User: What surface does this antibody Fv cover on its target, a ribonuclease inhibitor from Pseudomonadota?

Target: MTKTLTLEGARIRDIASFYAEVNRVFMAGENWTLGESLDAFEDMLHGGYGAIAGREPVRLVWKDLEASRSALGAEATAAQLRAKLQRPDLFDVARIGRQLDAVERGEGPTYFDTILHILAGHPNIELVAA

Starting Fv: VH: QVQLQESGPGLVKPSETLSLTCTVSGFIIDDDTWHWVRQAPGKGLEWLGVIEGKNIRLYNTPFTSRLTISVDTSKNQFSLKLSSVTAADTAVYYCARQDGNSLDHWGQGTLVTVSS VL: EIVLTQSPDFQSVTPKEKVTITCRASQSVSARFHWYQQKPDQSPKLLIKHAKTLDSGIPSRFSGSGSGTDFTLTINSLEAEDAATYYCQQNDGYSGTFGQGTKLEIK

Co-folded model of the target and the binder:
């Protein structure tokens, strides 16, 4: 019997609410909160904590996936990159600037694209669009 | 040089399952993104669905209940199954590779006729 | 759902003329917008990617422009070999939509 986890895509309106949904679904059994980064998201998928144990088979149902794709699309991605450009003390602004330009040309990955690429690297997790 | 070739039965009876295979050469299937597109005789291109890796599958809405796309990395192939076919499913079926976000390599296409 | 509507559906053209094909999206789309050429009995061929970038090996008489909802493919000085059907497409990698096609024939 394969474990099923469900993301409610209608609750995902931006990057912050994506992580709120991830925490609700994956981190309910933990006494701490997953950080809001793609590195943290990927680390969680390795199965050392949260709802996935090791490399067990998981069926991840993403309801309203197209709404999430829109919410985490080019506009949201560009907005996050622009916010990072305001912090040259924390980020490599030359690299972030190139990333922003690529996203605006349609050539760079959106935040949604990157989430799916991360999931594709975990073949024990089957994504089901609903 | 990437090459794609569709194969499978050219004639399928109504209500049966249409099954096609795309064989990839000049490239080893890994984390790339692969599409199926079809074209009814005299009509335009219709996107069917996509697979990334082995586990990310997205289908065009009219086909979600009938379509399965899968990958067999040991044979360097990906495949299409379309259940419960009717004459409306008669078409040339193409497989295609996505590079970036465009479809830069296409197979030659294979005609599948649905007829009793 | 995004619908792409091409205009015209069909055009009979004379060599050396300038030809313009339009594609209108039902709502604004990203720069992930592409044009394909399909000659009779052949597979589609990528022509222009990201609205305006010619794919490798495509003659410079082809150009693309537009953004948002209105996109244009232009053939400057048509050649006989350009007789084909042209399709626009938007593709964010996981949901693809094609226009209905524009067929060009030589007079």
């Amino acid at each position: 019997m394969t474990k099923t986890l469900t993301l409610e895509g209608a609750r995902i309106r931006d990057i912050a609410s994506f992580y709120a949904e991830v925490n609700r679904v994956f981190m309910a059994g933990e006494n701490w909160t997953l950080g809001e980064s793609l590195d943290a998201f990927e680390d969680m998928l390795h199965g050392g904590y949260g709802a996935i144990a090791g490399r067990e088979p998981v069926r991840l149902v993403w309801k309203d996936l197209e709404a999430s794709r829109s919410a985490l699309g080019a506009e949201a991605t560009a907005a996050q990159l622009r916010a990072k450009l305001q912090r040259p003390d924390l980020f490599d602004v030359a690299r972030i600037g190139r990333q922003l330009d690529a996203v605006e040309r349609g050539e760079g990955p959106t935040y949604f694209d990157t989430i799916l690429h991360i999931l594709a690297g975990h073949p024990n997790i089957e994504l089901v669009a609903a | 040089q990437v090459q794609l070739q569709e194969s499978g039965p050219g004639l399928v009876k109504p209500s049966e399952t249409l099954s096609l295979t795309c064989t990839v050469s000049g490239f080893i299937i890994d984390d790339d993104t692969w599409h199926w597109v079809r074209q009814a005789p005299g009509k335009g291109l219709e996107w069917l669905g996509v697979i990334e890796g082995k586990n990310i599958r997205l289908y065009n809405t009219p086909f979600t209940s009938r379509l399965t796309i899968s990958v067999d990395t040991s044979k360097n192939q990906f495949s299409l199954k379309l259940s419960s076919v009717t004459a409306a499913d008669t078409a040339v079926y193409y497989c295609a590779r996505q590079d970036g976000n465009s479809l830069d390599h296409w197979g030659q296409g294979t005609l599948v006729t649905v007829s009793s | 759902e995004i619908v792409l509507t091409q205009s015209p559906d069909f055009q009979s053209v004379t060599p050396k003329e300038k030809v313009t094909i339009t594609c209108r999206a039902s709502q604004s789309v990203s720069a992930r917008f592409h044009w394909y050429q399909q000659k009779p009995d052949q597979s589609p061929k990528l022509l222009i990617k990201h609205a305006k970038t010619l794919d490798s090996g495509i003659p410079s008489r082809f150009s693309g422009s537009g953004s948002g909802t209105d996109f244009t493919l232009t053939i400057n000085s048509l050649e006989a070999e350009d007789a084909a059907t042209y399709y626009c497409q938007q593709n964010d990698g996981y949901s693809g939509t094609f226009g209905q096609g524009t067929k060009l024939e030589i007079k």

Advisor: It covers the helix bearing D113, L116, H117, L119 and A120, the loops on either side, the strand around L127, and a neighbouring helix bearing L65 and R69. All structures and outcomes here are computed, by comparing predicted interfaces, and none is measured. Binder residues take the prefix H: for heavy chain or L: for light, target residues take none, and numbering runs sequentially along each chain. Each candidate is made from and compared with the baseline, the best design so far.

User: Does binding survive H:I56L/L:R32Y intact?

Advisor: No, it is predicted to weaken sharply. In the baseline, H:I56 rests against L119, A120 and L127, while L:R32 forms a salt bridge with D113 and hydrogen bonds to the G106 and G108 backbone. Leucine branches differently and tyrosine lacks the charge. The candidate has no reliable placement, and either substitution could be responsible, so neither is kept.

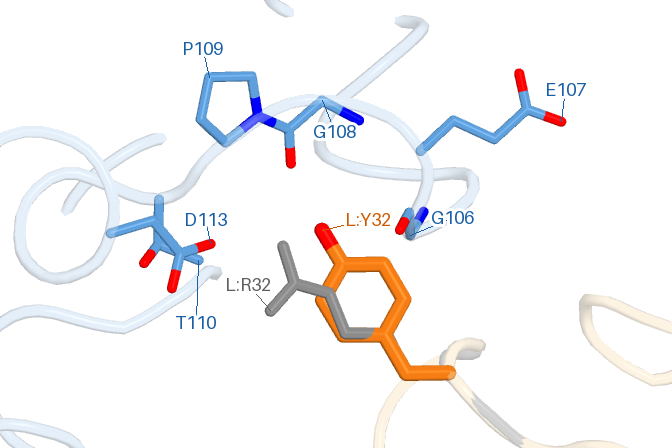
L:R32Y overlaid on the baseline pose near G106, G108 and D113, with the old side chain gray, the new one orange and target residues blue. These views use one predicted model apiece and draw its polar contacts as dashes; the discussion ignores those that don't recur across predictions.

User: Is H:I56V likely to be harmful to binding?

Advisor: No, it is predicted to be neutral. Valine, a carbon shorter, still meets L119 and A120 but no longer reaches L127, which suggests that this particular contact is dispensable. The baseline keeps isoleucine.

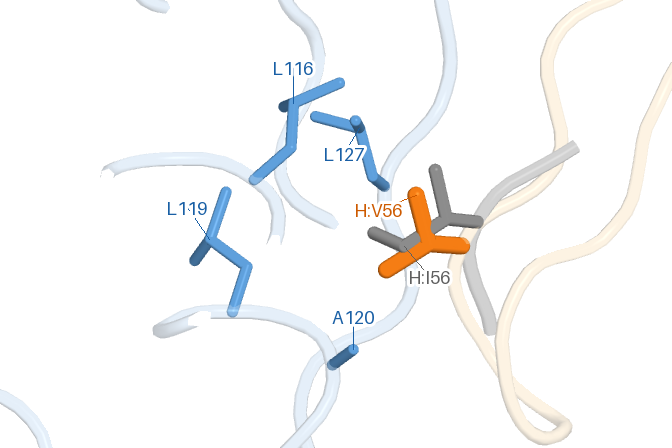
H:I56V beside L116, L119, A120 and L127.

User: Does H:R57K leave binding intact?

Advisor: Yes, and it improves predicted binding. The arginine forms a salt bridge with E126, whereas the lysine only grazes L127. The salt bridge between L:D92 and R69 also disappears. These losses don't explain the gain, but H:R57K enters the baseline.

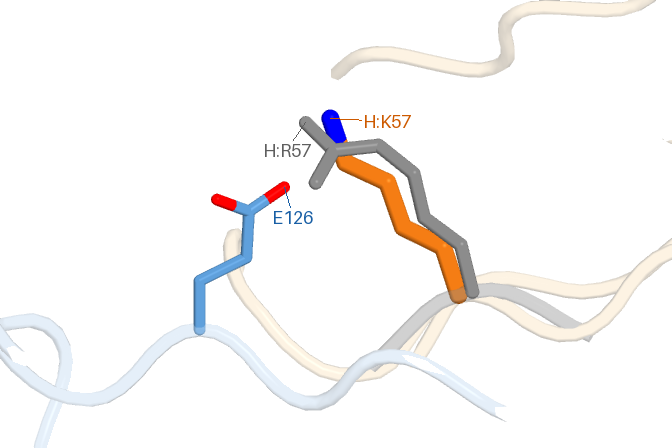
H:R57K with target residue E126.

User: Does H:N55W/H:I56L make this Fv a better binder?

Advisor: No, a far worse one in the prediction, and the baseline stands. H:N55 hydrogen bonds to the backbone of L119, H122 and I125, next to the nonpolar patch under H:I56. Tryptophan probably cannot reproduce the bonding of that compact amide. However, the candidate's position is uncertain, and the leucine may share the blame.

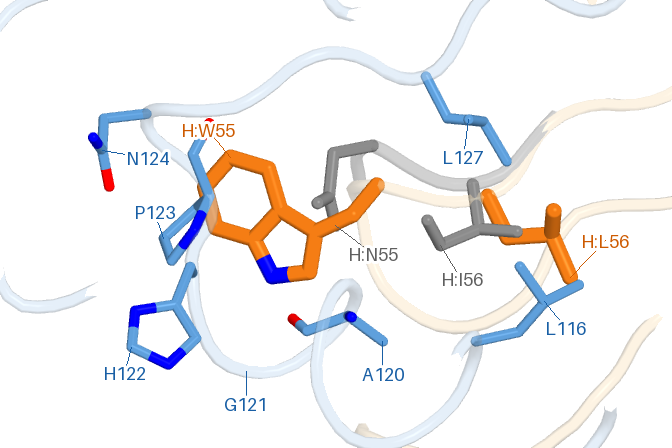
H:N55W/H:I56L overlaid on the baseline pose near A120, H122, P123 and L127.

User: How's binding affected by H:I56V now that H:K57 is present?

Advisor: It isn't, really, according to the prediction. Valine keeps L119 and A120 and exchanges L127 for L116, so it appears to cover this nonpolar patch about as well. The baseline again keeps isoleucine.

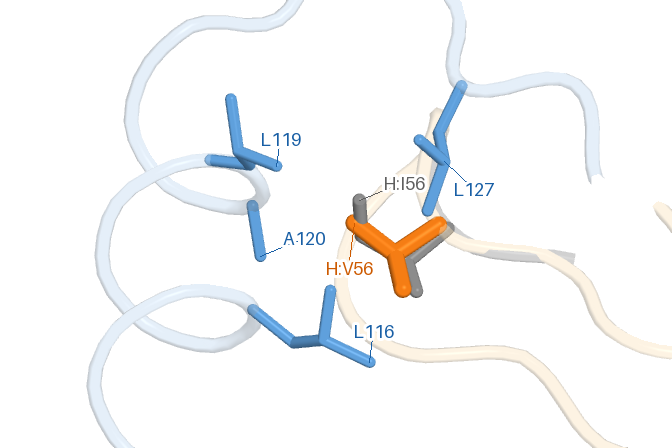
H:I56V among L116, L119, A120 and L127.

User: Does binding survive L:R32K intact?

Advisor: No, modelled binding weakens greatly, with no dependable docked arrangement, so arginine stays. Lysine preserves the positive charge, so charge alone seems insufficient. Arginine's broad, flat guanidinium group can pair with D113 while donating hydrogen bonds to the G106 and G108 backbone, a span that lysine's amine probably cannot match.

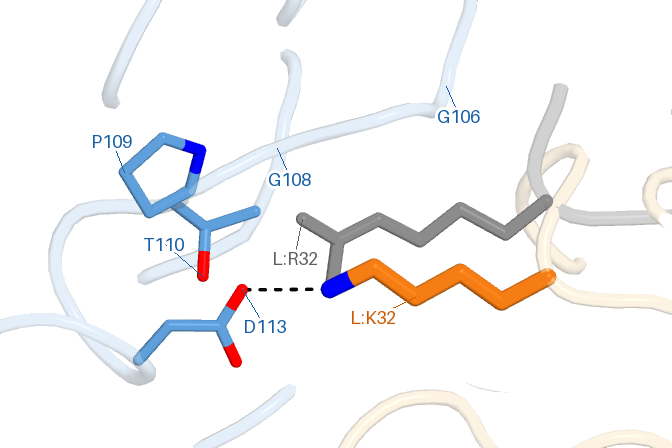
L:R32K near G106, G108 and D113.

User: Is H:I56F likely to be harmful to binding?

Advisor: Yes, it is expected to be very harmful, and it is dropped. Isoleucine fits against L119, A120 and L127, but the phenylalanine candidate cannot be placed with confidence. Since valine is tolerated, the likely problem is a rigid ring too large for the space, hydrophobic though it is.

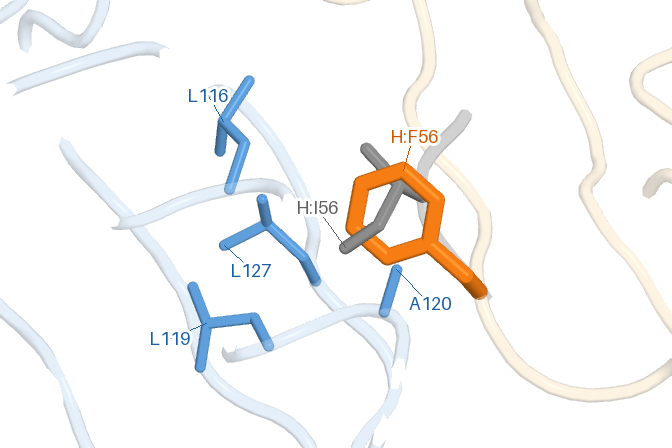
H:I56F with L116, L119, A120 and L127.

User: Does H:I56V/L:A31L leave binding intact?

Advisor: Yes, and computed binding improves. H:V56 again trades L127 for L116. L:A31 only skims E104, R105 and G106, whereas leucine settles against R105, plausibly using the nonpolar stem of that arginine. Valine alone is neutral on this baseline, which points to the leucine as the source of the gain. Both substitutions carry forward.

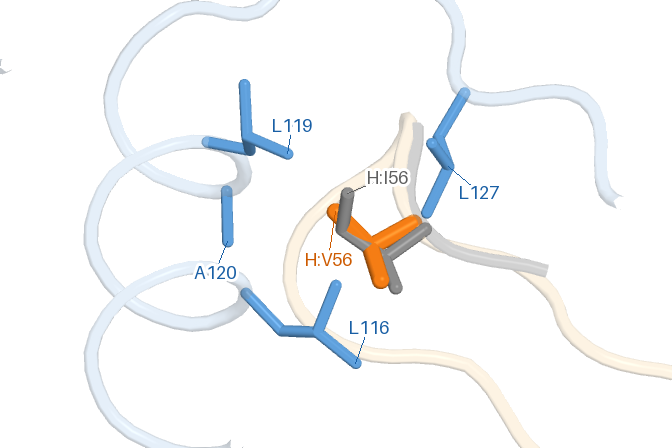
H:I56V next to L116, L119, A120 and L127.

User: Does L:D92W make this a better binder?

Advisor: No, it is predicted to be a much worse one, so aspartate stays. L:D92 has only a marginal contact with R69 in this baseline. Tryptophan lies against R69, S70 and G73 and makes a backbone hydrogen bond to R69, but L:G93 loses its own backbone bond to R69, and L:R32 stops packing against G106. The ring may gain its contacts by unsettling its neighbours.

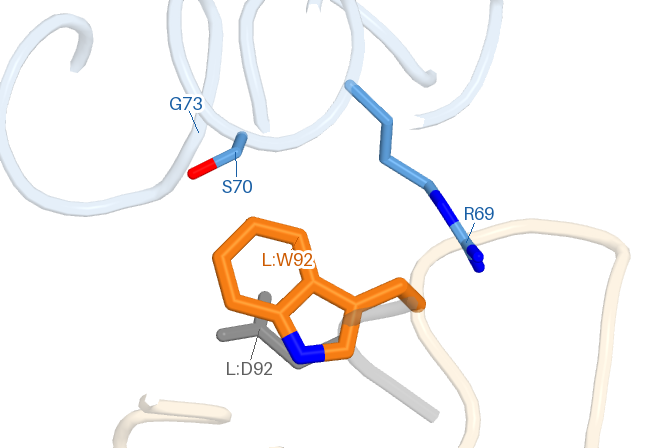
L:D92W beside R69, S70 and G73.

User: How's binding affected by H:L58G?

Advisor: Very negatively in the prediction, which finds no trustworthy placement. H:L58 makes a hydrophobic contact with L65. Glycine removes that side chain and makes the backbone more flexible, and either effect could matter. The baseline retains leucine.

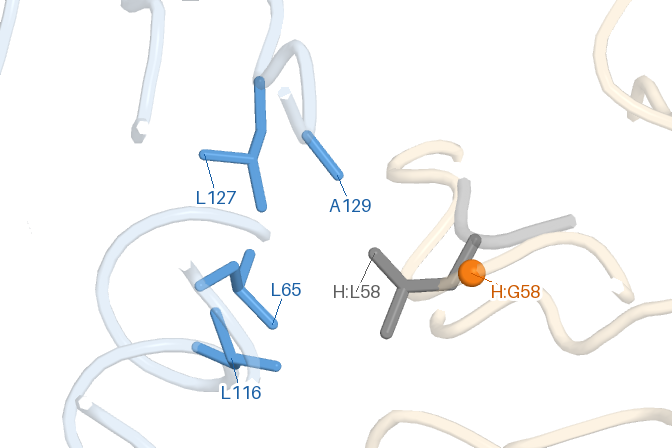
H:L58G overlaid on the baseline pose near L65, L116, L127 and A129.

User: Does binding survive L:R32K/L:Y94D intact?

Advisor: No, predicted binding falls steeply, and the baseline is unchanged. There, L:R32 pairs with D113 and leans on G106, while L:Y94 just brushes R69. The candidate's structure is too uncertain to read new contacts from. L:R32K alone is very damaging on an earlier baseline and could account for this, so little can be said about L:Y94D.

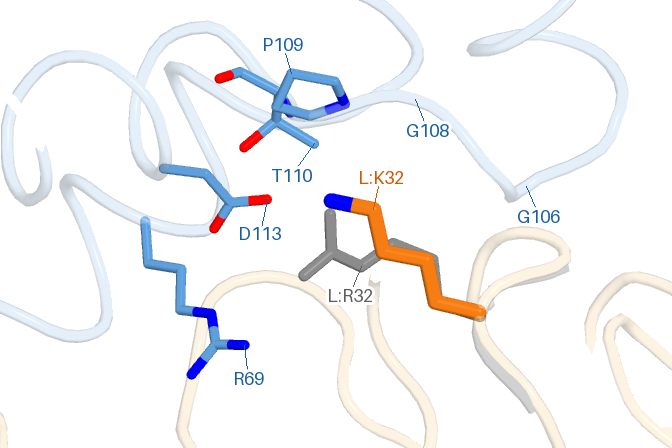
L:R32K overlaid on the baseline pose, with R69, G106, G108 and D113.

User: Is H:T33I likely to be harmful to binding?

Advisor: No, it is predicted to be beneficial, and it joins the baseline. Neither threonine nor isoleucine at this CDR-H1 position contacts the target consistently. Elsewhere, L:Y94 gains a hydrogen bond to the H117 backbone. The effect may be indirect, through the way the binder's loops pack, but the contacts don't establish how.

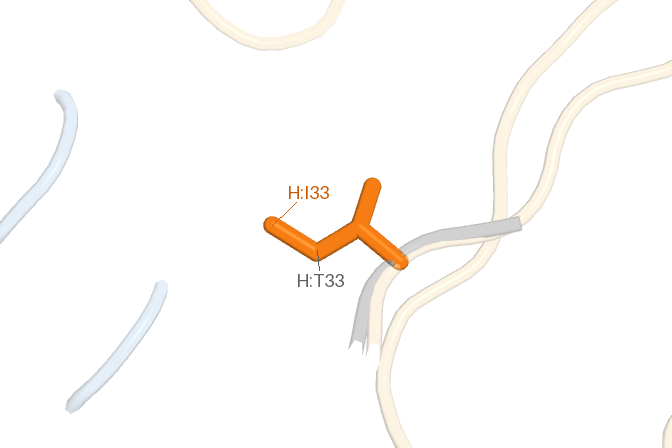
H:T33I, with no target residue close enough to be drawn.

User: Does H:E52I/L:F33L leave binding intact?

Advisor: No, it impairs modelled binding, and neither substitution is kept. H:E52 hydrogen bonds to H117 and lies against both H117 and A120, while isoleucine retains only A120. Neither L:F33 nor its replacement has a stable target contact. L:H50, L:G93 and L:Y94 lose hydrogen bonds, although H:N55 gains contact with A120 and L:R32 bonds to the G106 backbone. Losing the polar partner for H117 is a plausible cost, but the substitutions can't be separated.

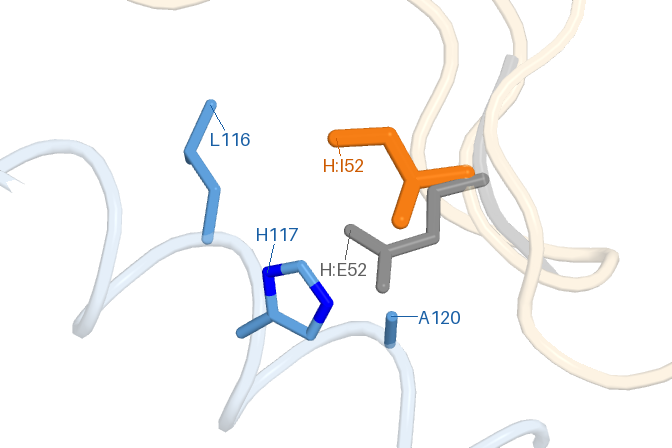
H:E52I near L116, H117 and A120.

User: Does H:E52D make this a better binder?

Advisor: No, a far worse one by prediction, with no well-defined position on the target. Aspartate keeps the charge but may be too short to reach H117. Because the isoleucine candidate still docks without that bond, a charge stranded beside nonpolar residues may be an added penalty. Glutamate stays.

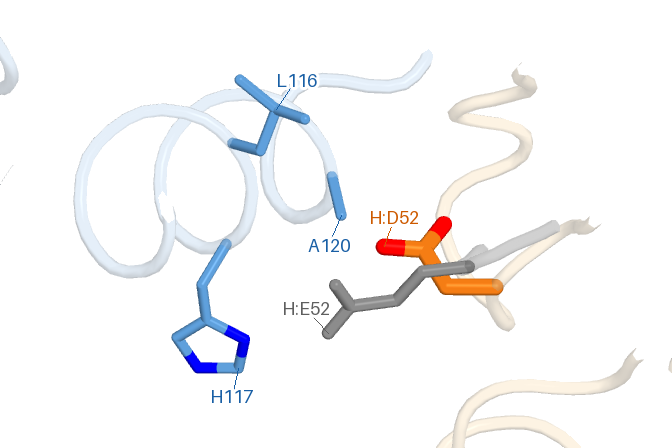
H:E52D overlaid on the baseline pose beside L116, H117 and A120.

User: How's binding affected by H:E52I/L:S95R?

Advisor: Negatively, and by a large predicted margin, so the baseline holds. Isoleucine again keeps A120 and gives up H117. L:S95 hardly reaches R69, whereas arginine forms a salt bridge with E66. H:N55, H:N101 and L:R32 add contacts, but L:G93 and L:Y94 lose their hydrogen bonds to R69 and H117, respectively. The new salt bridge evidently doesn't rescue the pair, and each substitution's share is unclear.

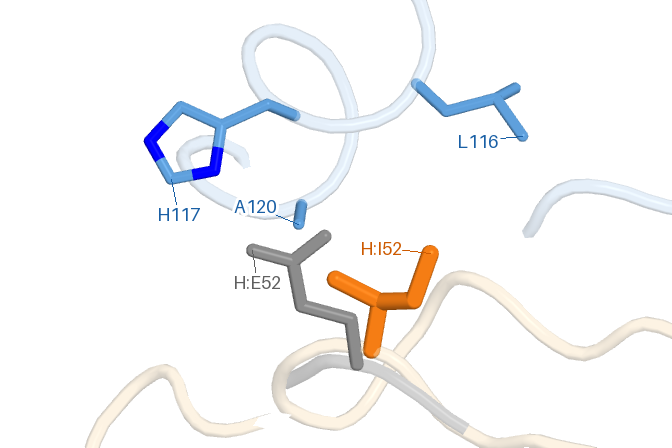
H:E52I with L116, H117 and A120.

User: Does binding survive L:L31V/L:Y94N intact?

Advisor: No, it is expected to weaken, and both are set aside. The shorter valine reduces the packing against R105 to a glancing touch. L:Y94 now lies along D113 and L116 and bonds to the H117 backbone, while asparagine merely grazes E66. L:R32 also loses its packing against G106. Both smaller side chains give up contact, so either could contribute.

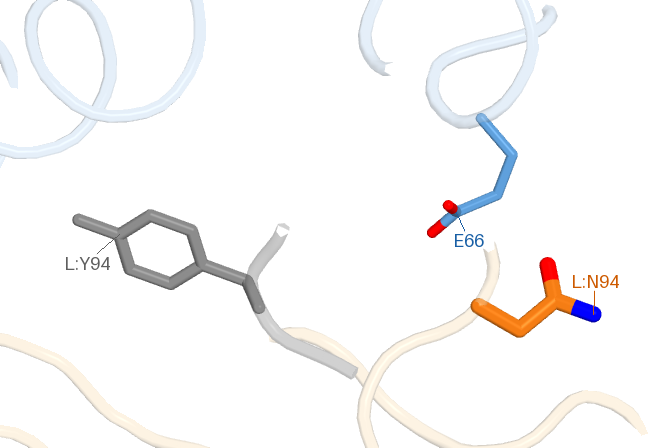
L:Y94N near E66, with the baseline binder overlaid on the candidate's pose.

User: Is H:E52L/L:S30N likely to be harmful to binding?

Advisor: Yes, it is predicted to be harmful, and the baseline stays. Leucine sits against L116, H117 and A120 but cannot make glutamate's hydrogen bond. L:S30 lightly touches A74, and asparagine is similarly peripheral at A74 and E75. H:N55 gains contact with A120, and the L:Y94 bond moves from the backbone of H117 to its side chain. Nonpolar packing may be a poor substitute for the glutamate bond, though L:S30N could also play a part.

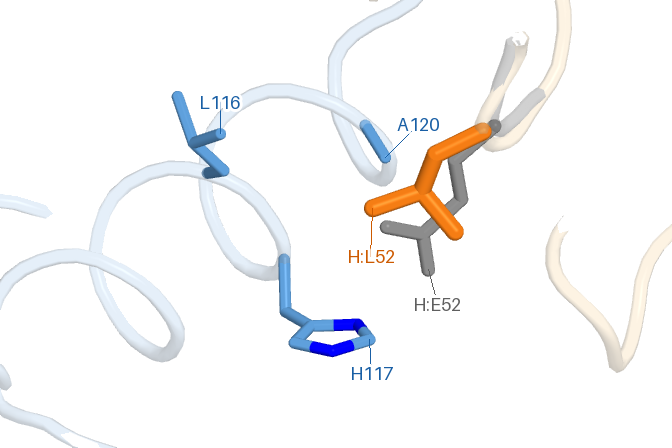
H:E52L beside L116, H117 and A120.

User: Which design comes out best overall?

Advisor: The one carrying H:T33I/H:I56V/H:R57K/L:A31L. Its predicted binding is far better than that of the starting Fv, and its interface is modelled with confidence.

Sequence: VH: QVQLQESGPGLVKPSETLSLTCTVSGFIIDDDIWHWVRQAPGKGLEWLGVIEGKNVKLYNTPFTSRLTISVDTSKNQFSLKLSSVTAADTAVYYCARQDGNSLDHWGQGTLVTVSS VL: EIVLTQSPDFQSVTPKEKVTITCRASQSVSLRFHWYQQKPDQSPKLLIKHAKTLDSGIPSRFSGSGSGTDFTLTINSLEAEDAATYYCQQNDGYSGTFGQGTKLEIK

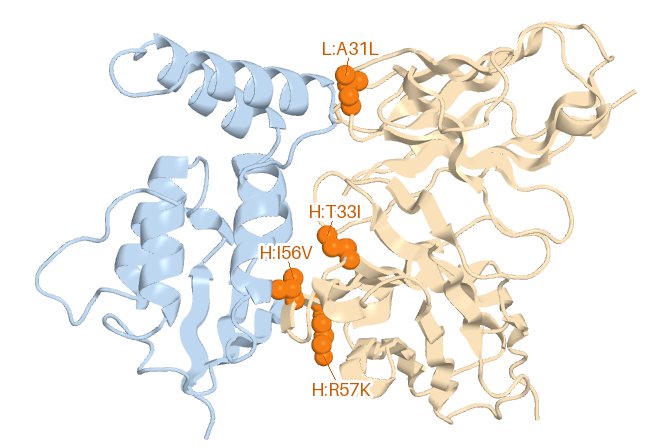
The whole final complex, with the target pale blue, the binder pale orange and the side chains that differ from the start as orange spheres.

User: So what does this target want from a binder?

Advisor: The predictions favor precisely shaped polar groups around a compact hydrophobic patch. The clearest polar preferences are arginine at L:32, facing D113 and the loop around G106, and glutamate at H:52, facing H117. Even replacements of the same charge fare very badly at both. H:N55 bonds to the target backbone around the end of the helix, and L:Y94 lies along that helix, though both are only ever changed alongside another residue.

For packing, they favor valine or isoleucine at H:56 against L119 and A120, leucine at H:58 against L65, and probably leucine at L:31 against R105. They also prefer lysine at H:57 and isoleucine at H:33, for reasons the direct contacts leave open.

They argue against large rings at H:56 or L:92, against glycine at H:58, and against adding a contact or salt bridge at the expense of the surrounding hydrogen bonds.